# Side-chain recognition between a minibinder and a CBS domain protein

The target was a CBS domain protein from Solirubrobacter, and its partner an 84-residue minibinder.

Target sequence: MLVGEVMTEGAVTASPDTSVREVAGLMRSRNVGSVVLVAVDGRPVGFITDRDIVLSVVAQGRPWDDRAAEHASSPVIRAEPDMEVEEATQRMVRHGVRRLVVVEGGVVQGVVTLDDLSSRGLEPELSARVTRAALPALG

Starting binder: SPNDGPPTKAQLQTFRDAEKVIAALKKALKDHEEKGIPLTIYDDPDFMRAAFEVFFDLYIIGSTEAKAYYDEIAALEQEIKKLQ

Predicted structure:
């Protein structure tokens, strides 16, 4: 089973210069938990989540007008559409993340999440390993 | 303040949601202090999303009442962070 078969096609994207406020607005209006920051050529340069906003902007009293890139994860942890879901799961464990940005030809194709993998037949033991590994590194 | 007119129906819903977030954070802190329960409330993705939506919506409202809710939630989060 391949990442391209289970991933959420498309991604909500923004430039690295987009403010946290504007990114939060996208998360609300598009009903997504993450935004991929992309260069003008479509290359992913950062990944920012609703958790990042709560824990780094709100809890630390940072301005909502900060650039989203200042609060994003970098480098972006990637998957490819033809990657096996077991390898994508192992990357989530290895890097302590619940989401991977799916890239093909240097361009963002979508996002694969732990929920995508679980709903499509990921073994329960692998799902539990990702959850355990991601807890201390969530941010 | 220009944002201190009577709250709209949507703003009232945001304030009720903020009260639920505050109550959950206070319960987590109380359970930790009294029973030693680990402070893992932000590991619940549904709670994390609710907290995010409330913070953003309170920030956008920007009234005196919204700011009071915002500041209370932020203070509770800072307290949780110090205990971790």
């Amino acid at each position: 089973m391949l990442v391209g078969e289970v991933m959420t096609e498309g991604a909500v994207t923004a430039s690295p210069d987009t403010s946290v406020r504007e990114v939060a607005g996208l998360m609300r209006s598009r009903n997504v938990g993450s935004v991929v920051l992309v260069a003008v050529d479509g290359r992913p340069v950062g990944f920012i989540t609703d958790r990042d906003i709560v824990l780094s902007v709100v809890a630390q009293g940072r301005p909502w007008d900060d650039r989203a890139a200042e609060h994003a994860s970098s480098p972006v942890i990637r998957a490819e559409p033809d990657m096996e879901v077991e390898e994508a799961t192992q990357r989530m464990v290895r890097h302590g993340v619940r989401r991977l940005v799916v890239v093909e030809g240097g361009v963002v194709q979508g996002v694969v999440t732990l929920d995508d993998l679980s709903s499509r037949g990921l073994e329960p033991e692998l799902s539990a390993r990702v959850t355990r590994a991601a807890l201390p590194a969530l941010g | 303040s220009p944002n201190d007119g009577p709250p709209t129906k949507a703003q009232l819903q945001t304030f009720r949601d903020a009260e639920k977030v505050i109550a959950a954070l206070k319960k987590a802190l109380k359970d930790h202090e009294e029973k030693g329960i680990p402070l893992t409330i932000y590991d619940d993705p549904d709670f994390m999303r609710a907290a995010f939506e409330v913070f953003f919506d309170l920030y956008i409202i920007g009234s005196t009442e919204a700011k009071a809710y915002y500041d209370e939630i932020a203070a509770l989060e800072q307290e949780i962070k110090k205990l971790q």

The site on the target was mostly helical, with nonpolar side chains such as Val54, Val58 and Trp64 lying among the charged Arg28, Asp50 and Arg51. The binder faced it with its second and third helices and a loop. All structures and outcomes were computed rather than measured, each substitution being judged by how a structure prediction model scored the interface.

## 1. Arg49 to Pro

Changing Arg49 to Pro in the binder's second helix was predicted to be strongly deleterious. The arginine had formed a salt bridge with target Asp50 and hydrogen bonds to the target backbone at Met27 and Val32. The variant could not be placed reliably, perhaps because proline, which lacks an amide hydrogen, disturbed the helix.

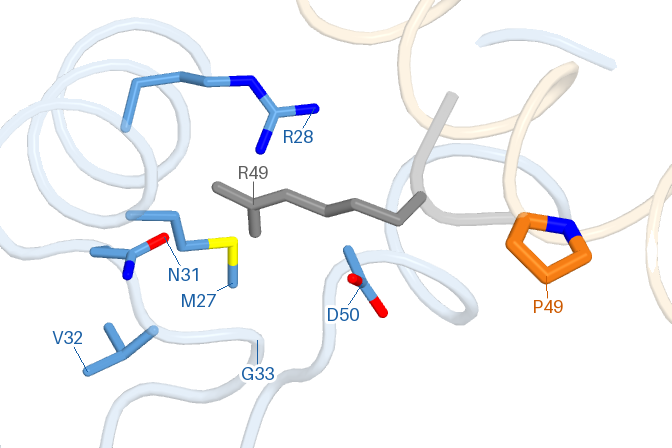
Arg49 (gray, old) to Pro (orange, new), with target residues including Met27, Val32 and Asp50 in blue. Throughout, dashed lines are the polar contacts of just the one model drawn; the discussion ignores those that don't recur across predictions.

## 2. Phe55 to Val, Glu77 to Lys, Gln78 to Lys

The modelled interface deteriorated sharply, leaving no dependable binding geometry. In the second helix, Phe55 had covered target Val54 and Val58; in the third, Glu77 had grazed the target and Gln78 had hydrogen-bonded to its backbone at Ala59. Valine may have been too short, although the lysines could also have contributed.

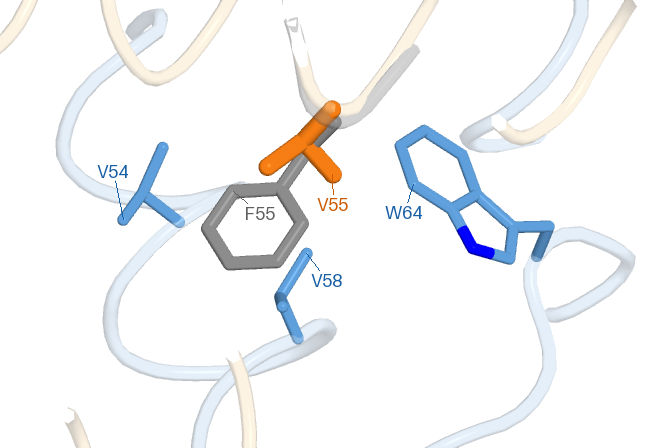
Phe55 to Val, overlaid on the earlier pose beside target Val54, Val58 and Trp64.

## 3. Phe52 to Trp

This variant was predicted to bind far more weakly. Phe52, in the second helix, had nestled among target Ala24, Met27, Arg28, Asp50 and Ile53. With tryptophan no convincing complex emerged, suggesting that this pocket could not accommodate the larger ring.

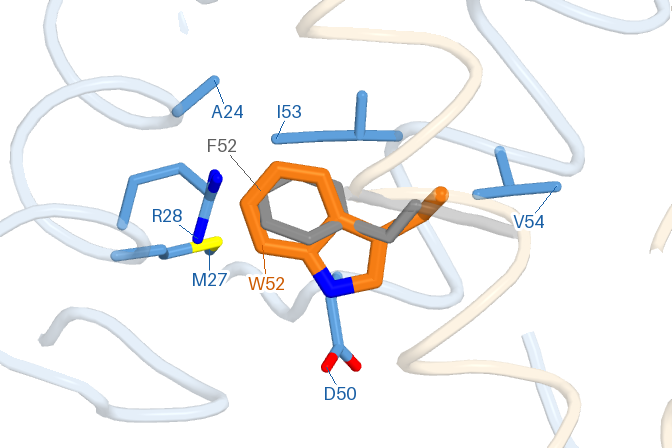
Phe52 to Trp, overlaid on the earlier pose among target Ala24, Met27 and Ile53.

## 4. Lys81 to Ile

The substitution was predicted to be beneficial and was carried forward. Near the end of the third helix, lysine had brushed target Gln60, while isoleucine brushed target Ala59. Such marginal contacts did not explain the gain.

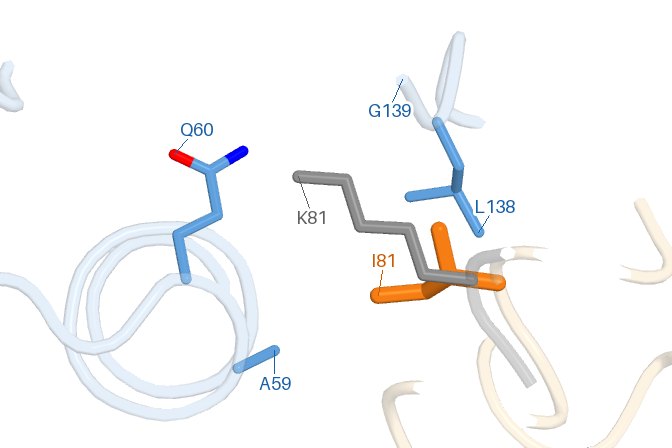
Lys81 to Ile near target Ala59 and Gln60.

## 5. Phe52 to Ile, Tyr59 to Val, Ala74 to Leu

By the score, this combination was far inferior to the best design so far, and its placement was uncertain. It removed both the Phe52 ring and the Tyr59 ring, which had rested against target Arg21 and Trp64, while adding bulk near target Val58. Branched aliphatic side chains probably made poor substitutes for flat aromatic faces.

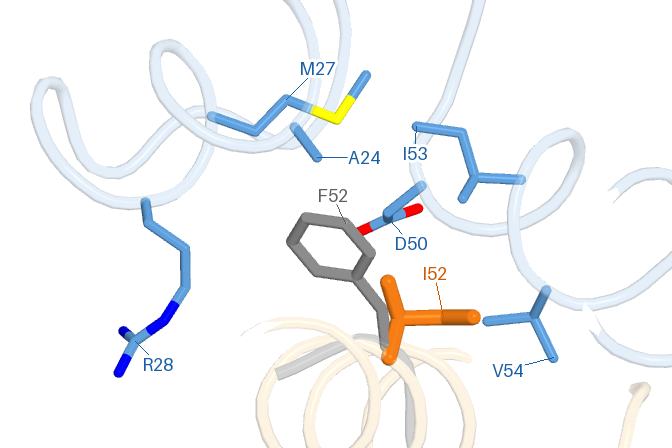
Phe52 to Ile, overlaid on the earlier pose near target Met27, Asp50 and Ile53.

## 6. Arg49 to Pro, Phe55 to Met, Glu77 to Leu

Much weaker binding was predicted, and the binder shifted. Pro49 lay against target Met27 and Arg28 without arginine's polar bonds, Met55 kept only target Val58, and Leu77 met target Val54. Binder Met48 also lost its contact with target Arg51. Proline was again a plausible cause, though here it did not act alone.

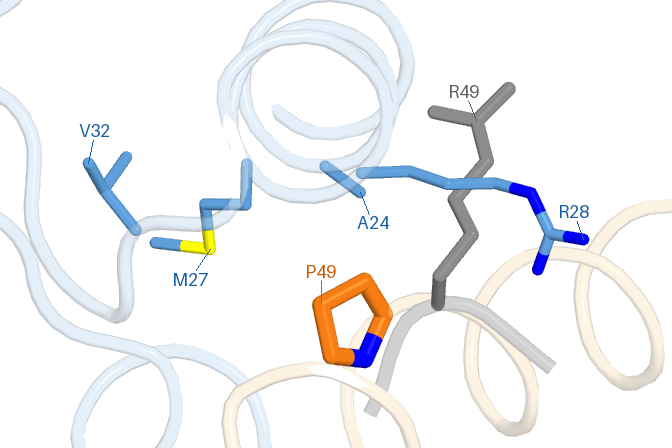
Arg49 to Pro near target Met27 and Arg28, with the old binder overlaid on the new pose.

## 7. Tyr42 to Phe, Arg49 to Ser, Glu53 to Lys

The modelled interface improved, and all three substitutions joined Ile81 in the best design so far. In the loop, Phe42 preserved a backbone hydrogen bond with target Arg51 and contact with target Leu55, while binder Asp43 regained the salt bridge to that arginine seen at the start. Ser49 and Lys53 gave up salt bridges to target Asp50 and Arg28, respectively, though the lysine still lay along the latter. Those two bridges were apparently dispensable, but no single substitution could be credited with the gain.

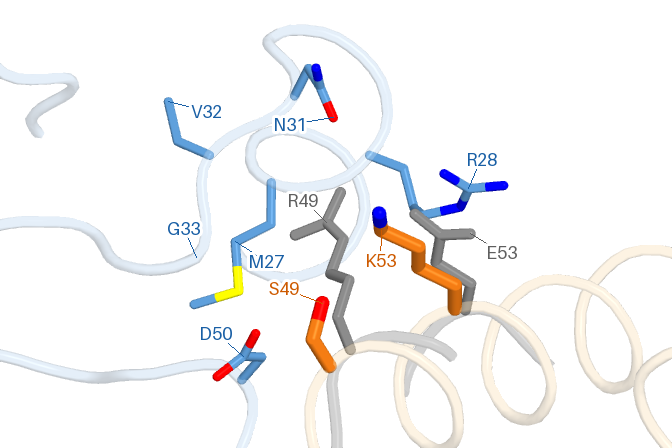
Arg49 to Ser and Glu53 to Lys beside target Arg28 and Asp50.

## 8. Phe42 to Leu, Phe52 to Met, Glu77 to Asp

Together these were predicted to be highly deleterious, and no reliable arrangement was found. Glu77 had been peripheral, whereas Phe42 had touched target Leu55 and Phe52 had filled its pocket. Loss of the rings therefore seemed the likelier explanation.

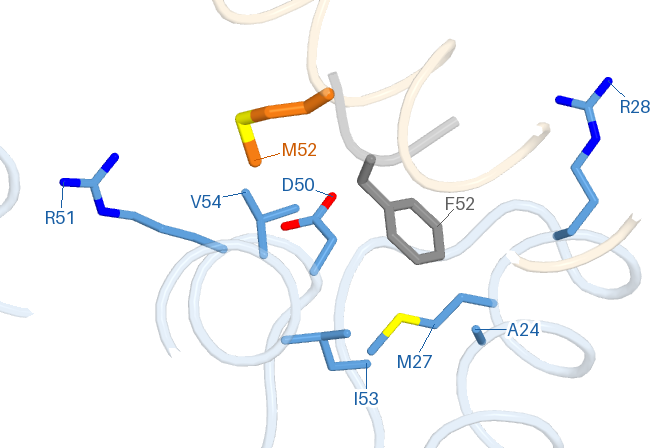
Phe52 to Met among target Ala24, Met27, Asp50 and Ile53.

## 9. Phe42 to Tyr, Met48 to Val, Asp57 to Lys

The variant scored as far inferior and could not be positioned with confidence. In the second helix, Met48 had spanned target Arg51, Val54 and Leu55, and Asp57 had paired with target Arg28. Since earlier designs had accommodated Tyr42, suspicion fell on valine's short reach and on the positive charge introduced near an arginine.

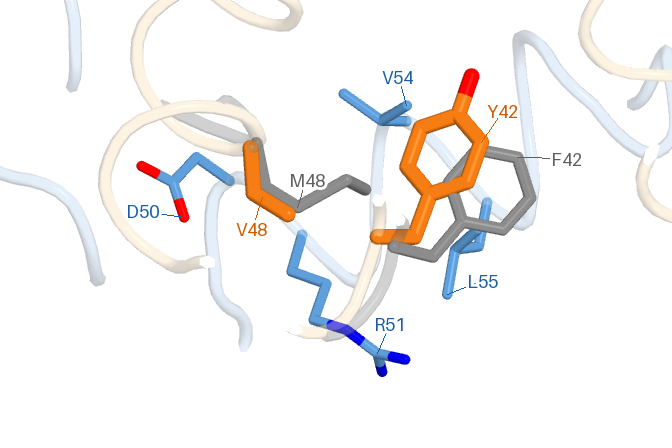
Met48 to Val and Phe42 to Tyr, overlaid on the earlier pose by target Arg51, Val54 and Leu55.

## 10. Met48 to Phe, Phe56 to Lys, Tyr59 to Met

Predicted binding weakened greatly, and the new contacts were uncertain. Phe56 had covered target Ala24, Gly25, Arg28 and Trp64, where lysine would bring a charge to nonpolar surface beside an arginine. Altered packing at binder positions 48 and 59 may have added to the cost.

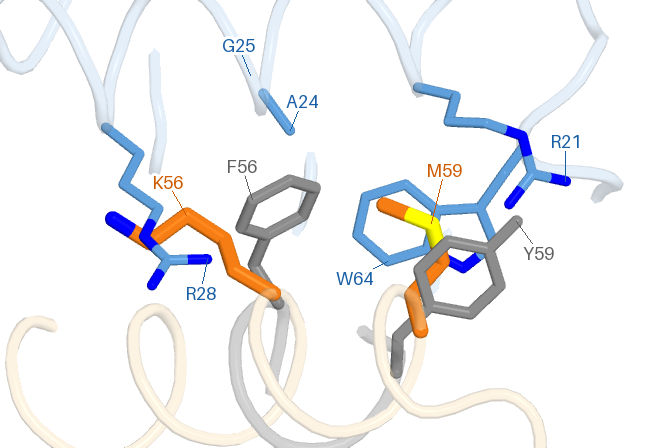
Phe56 to Lys and Tyr59 to Met near target Arg21, Arg28 and Trp64.

## 11. Ala74 to Gly

This substitution was predicted to be neutral and was not retained. Both alanine and glycine only grazed target Val58 from the third helix, so the methyl group appeared to contribute little.

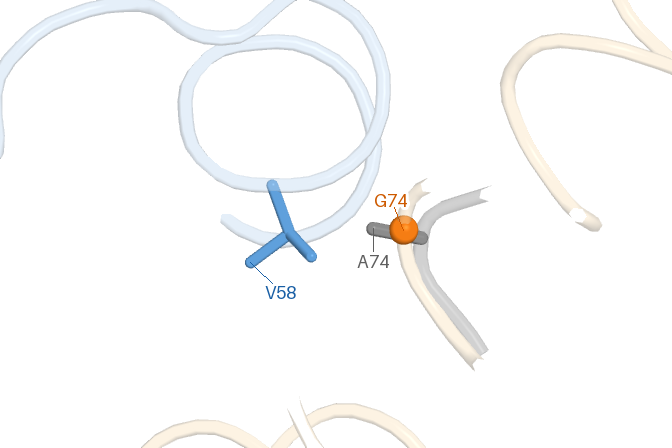
Ala74 to Gly opposite target Val58.

## 12. Phe52 to Met, Phe55 to Tyr, Tyr59 to Lys

A large deterioration of the modelled interface followed. Met52 lacked the ring's contacts with target Met27 and Arg28, and Lys59 no longer met target Arg21. Tyr55 extended its contacts to target Val54 and Trp64, but this wider reach apparently could not offset the losses.

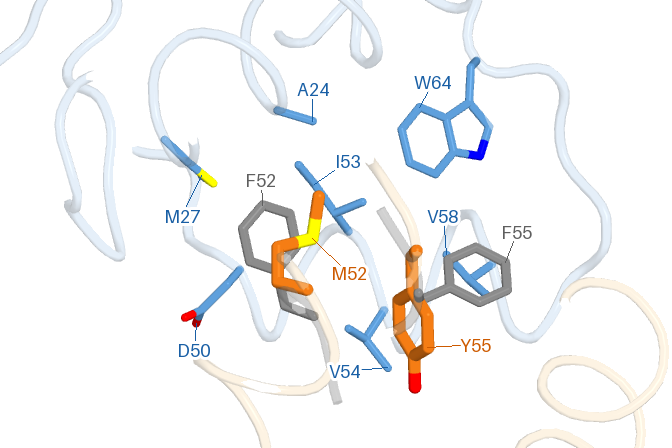
Phe52 to Met and Phe55 to Tyr near target Ile53, Val58 and Trp64.

## 13. Met48 to Glu, Phe55 to Tyr, Glu77 to Leu

These substitutions were predicted to be deleterious. Glu48 formed a salt bridge with target Arg51 but relinquished target Val54 and Leu55. Tyr55 added contact with target Trp64, and Leu77 settled against target Val58. The ion pair may have been a poor exchange for methionine's nonpolar coverage.

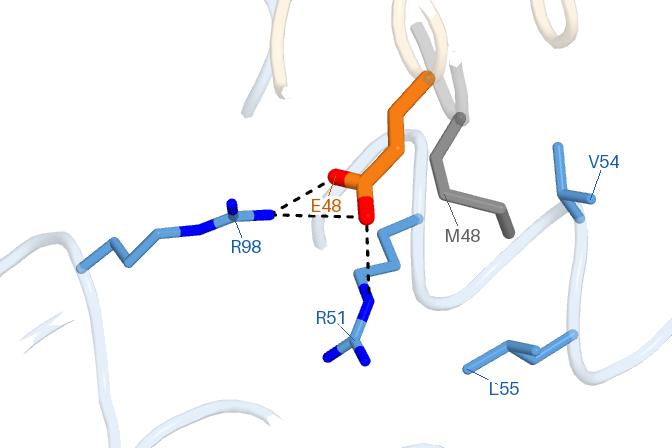
Met48 to Glu beside target Arg51, Val54 and Leu55.

## 14. Phe56 to Leu, Asp57 to Trp, Gln78 to Leu

The result was inferior by the score. Leu56 fell short of target Gly25, and Leu78 only skimmed target Ala59. Trp57 replaced the salt bridge to target Arg28 with packing, while binder Phe52 and Lys53 lost touch with that arginine, suggesting a costly local rearrangement.

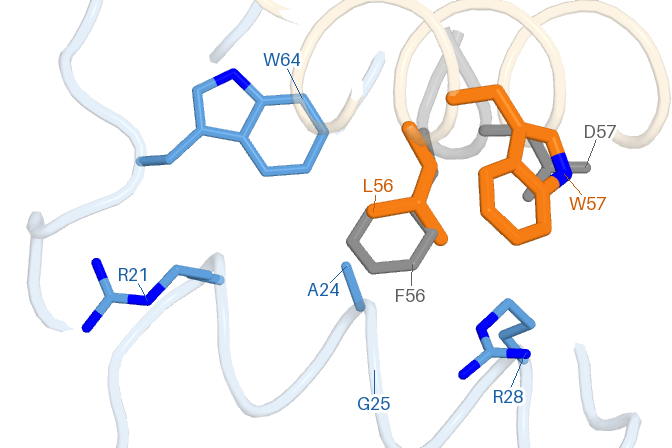
Phe56 to Leu and Asp57 to Trp near target Gly25, Arg28 and Trp64.

## 15. Met48 to Tyr, Lys53 to Glu, Phe56 to Asp

This variant was expected to bind much more weakly, and it yielded no trustworthy geometry. Glu53 had paired with target Arg28 in earlier designs, so it was the least likely cause. More plausibly, aspartate was costly to bury in place of Phe56, or tyrosine crowded the space of Met48.

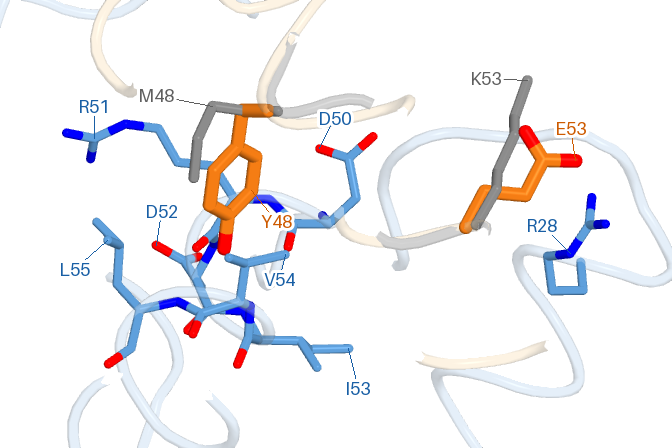
Met48 to Tyr and Lys53 to Glu, overlaid on the earlier pose near target Arg28, Arg51 and Leu55.

## 16. Ser49 to Glu, Lys53 to Tyr, Phe56 to Ser

Here the modelled interface deteriorated. Ser56 hydrogen-bonded to target Arg28 but lost the ring's contacts with target Ala24 and Gly25. Tyr53 rested on the same arginine, as lysine had, and Glu49 brought a like charge near target Asp50. Either lost packing or repulsion could have been responsible.

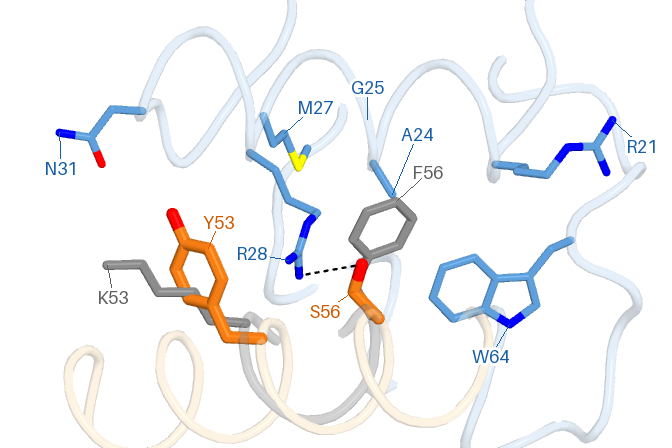
Phe56 to Ser and Lys53 to Tyr by target Ala24, Gly25 and Arg28.

## 17. Asp43 to Asn, Tyr59 to Phe, Glu77 to Tyr

The predicted effect was strongly deleterious. Asn43 lost the salt bridge to target Arg51 and made only glancing contact. Phe59 still met target Arg21 and Trp64, and Tyr77 leaned on target Val54 and Ala59. An uncompensated loss at the loop may have mattered, but the contacts did not fully explain so large a decline.

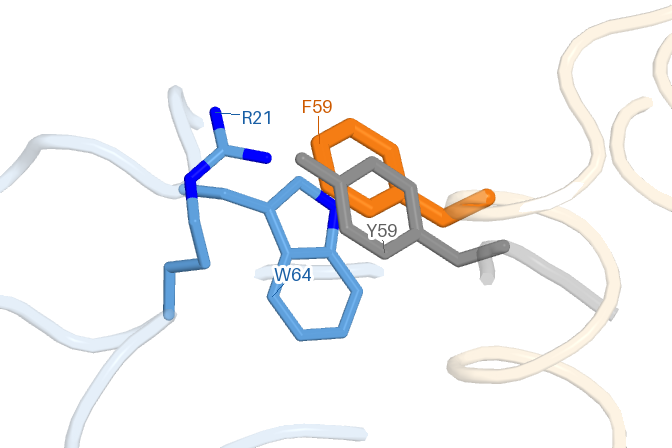
Tyr59 to Phe beside target Arg21 and Trp64.

## 18. Asp43 to Trp, Phe56 to Tyr, Glu77 to Gly

This variant was predicted to bind more tightly, and its substitutions were kept. Trp43 also surrendered the salt bridge, but it lay against target Arg51, Ala134, Leu135 and Pro136 and hydrogen-bonded to that alanine's backbone. Tyr56 preserved the contacts of phenylalanine, and Gly77 remained marginal. Elsewhere, binder Phe55 reached target Val57, and binder Gln78 hydrogen-bonded to the backbone of target Val58. The broad indole contact offered a plausible explanation, though it was never tested alone.

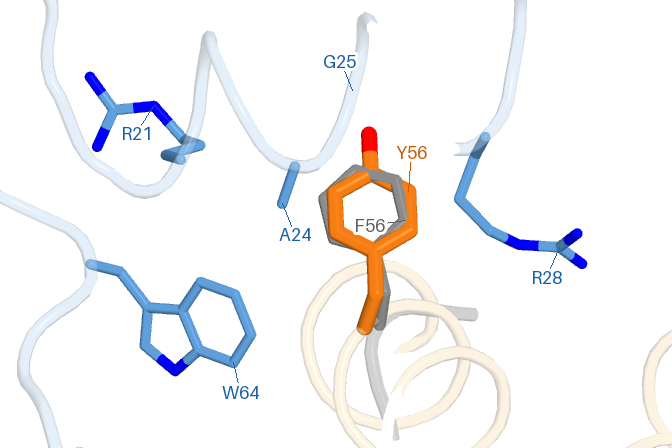
Phe56 to Tyr among target Ala24, Gly25, Arg28 and Trp64.

## The resulting design and the target's preferences

Variant 18 was the best overall and far superior to the start by the score. It carried Tyr42 to Phe, Asp43 to Trp, Arg49 to Ser, Glu53 to Lys, Phe56 to Tyr, Glu77 to Gly and Lys81 to Ile, and its interface was modelled with confidence.

Final binder: SPNDGPPTKAQLQTFRDAEKVIAALKKALKDHEEKGIPLTIFWDPDFMSAAFKVFYDLYIIGSTEAKAYYDEIAALGQEIIKLQ

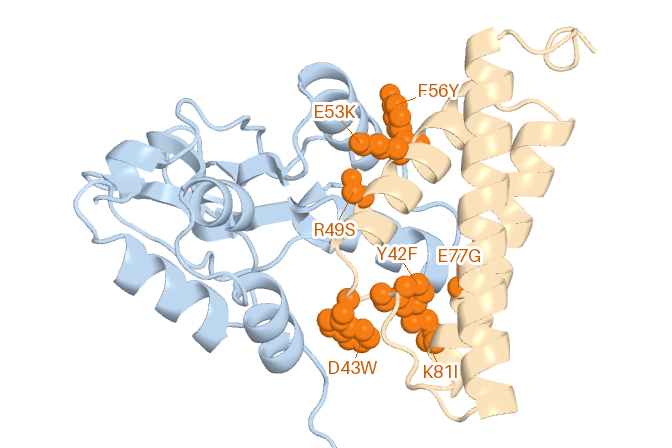
The final complex, with the target pale blue, the binder pale orange and side chains differing from the start as orange spheres.

The predictions favored a largely aromatic face on the binder's second helix. Phe52 occupied the pocket around target Met27 and Ile53, Phe55 covered the target's valines, and tyrosines at 56 and 59 met target Trp64, with phenylalanine also serving at 56. Flexible, nonpolar Met48 and the salt bridge from Asp57 to target Arg28 completed this face. Most of these preferences were inferred from combined substitutions; only Phe52 was probed alone.

Around that core, the predictions favored aromatic loop residues at binder positions 42 and 43 and isoleucine at 81, with Tyr70 and Gln78 supplying hydrogen bonds and small residues sufficing at 49 and 77. They argued against proline at 49, against any tested replacement of Phe52 or Met48, and against combinations that put small or charged side chains in place of the rings at 55, 56 and 59.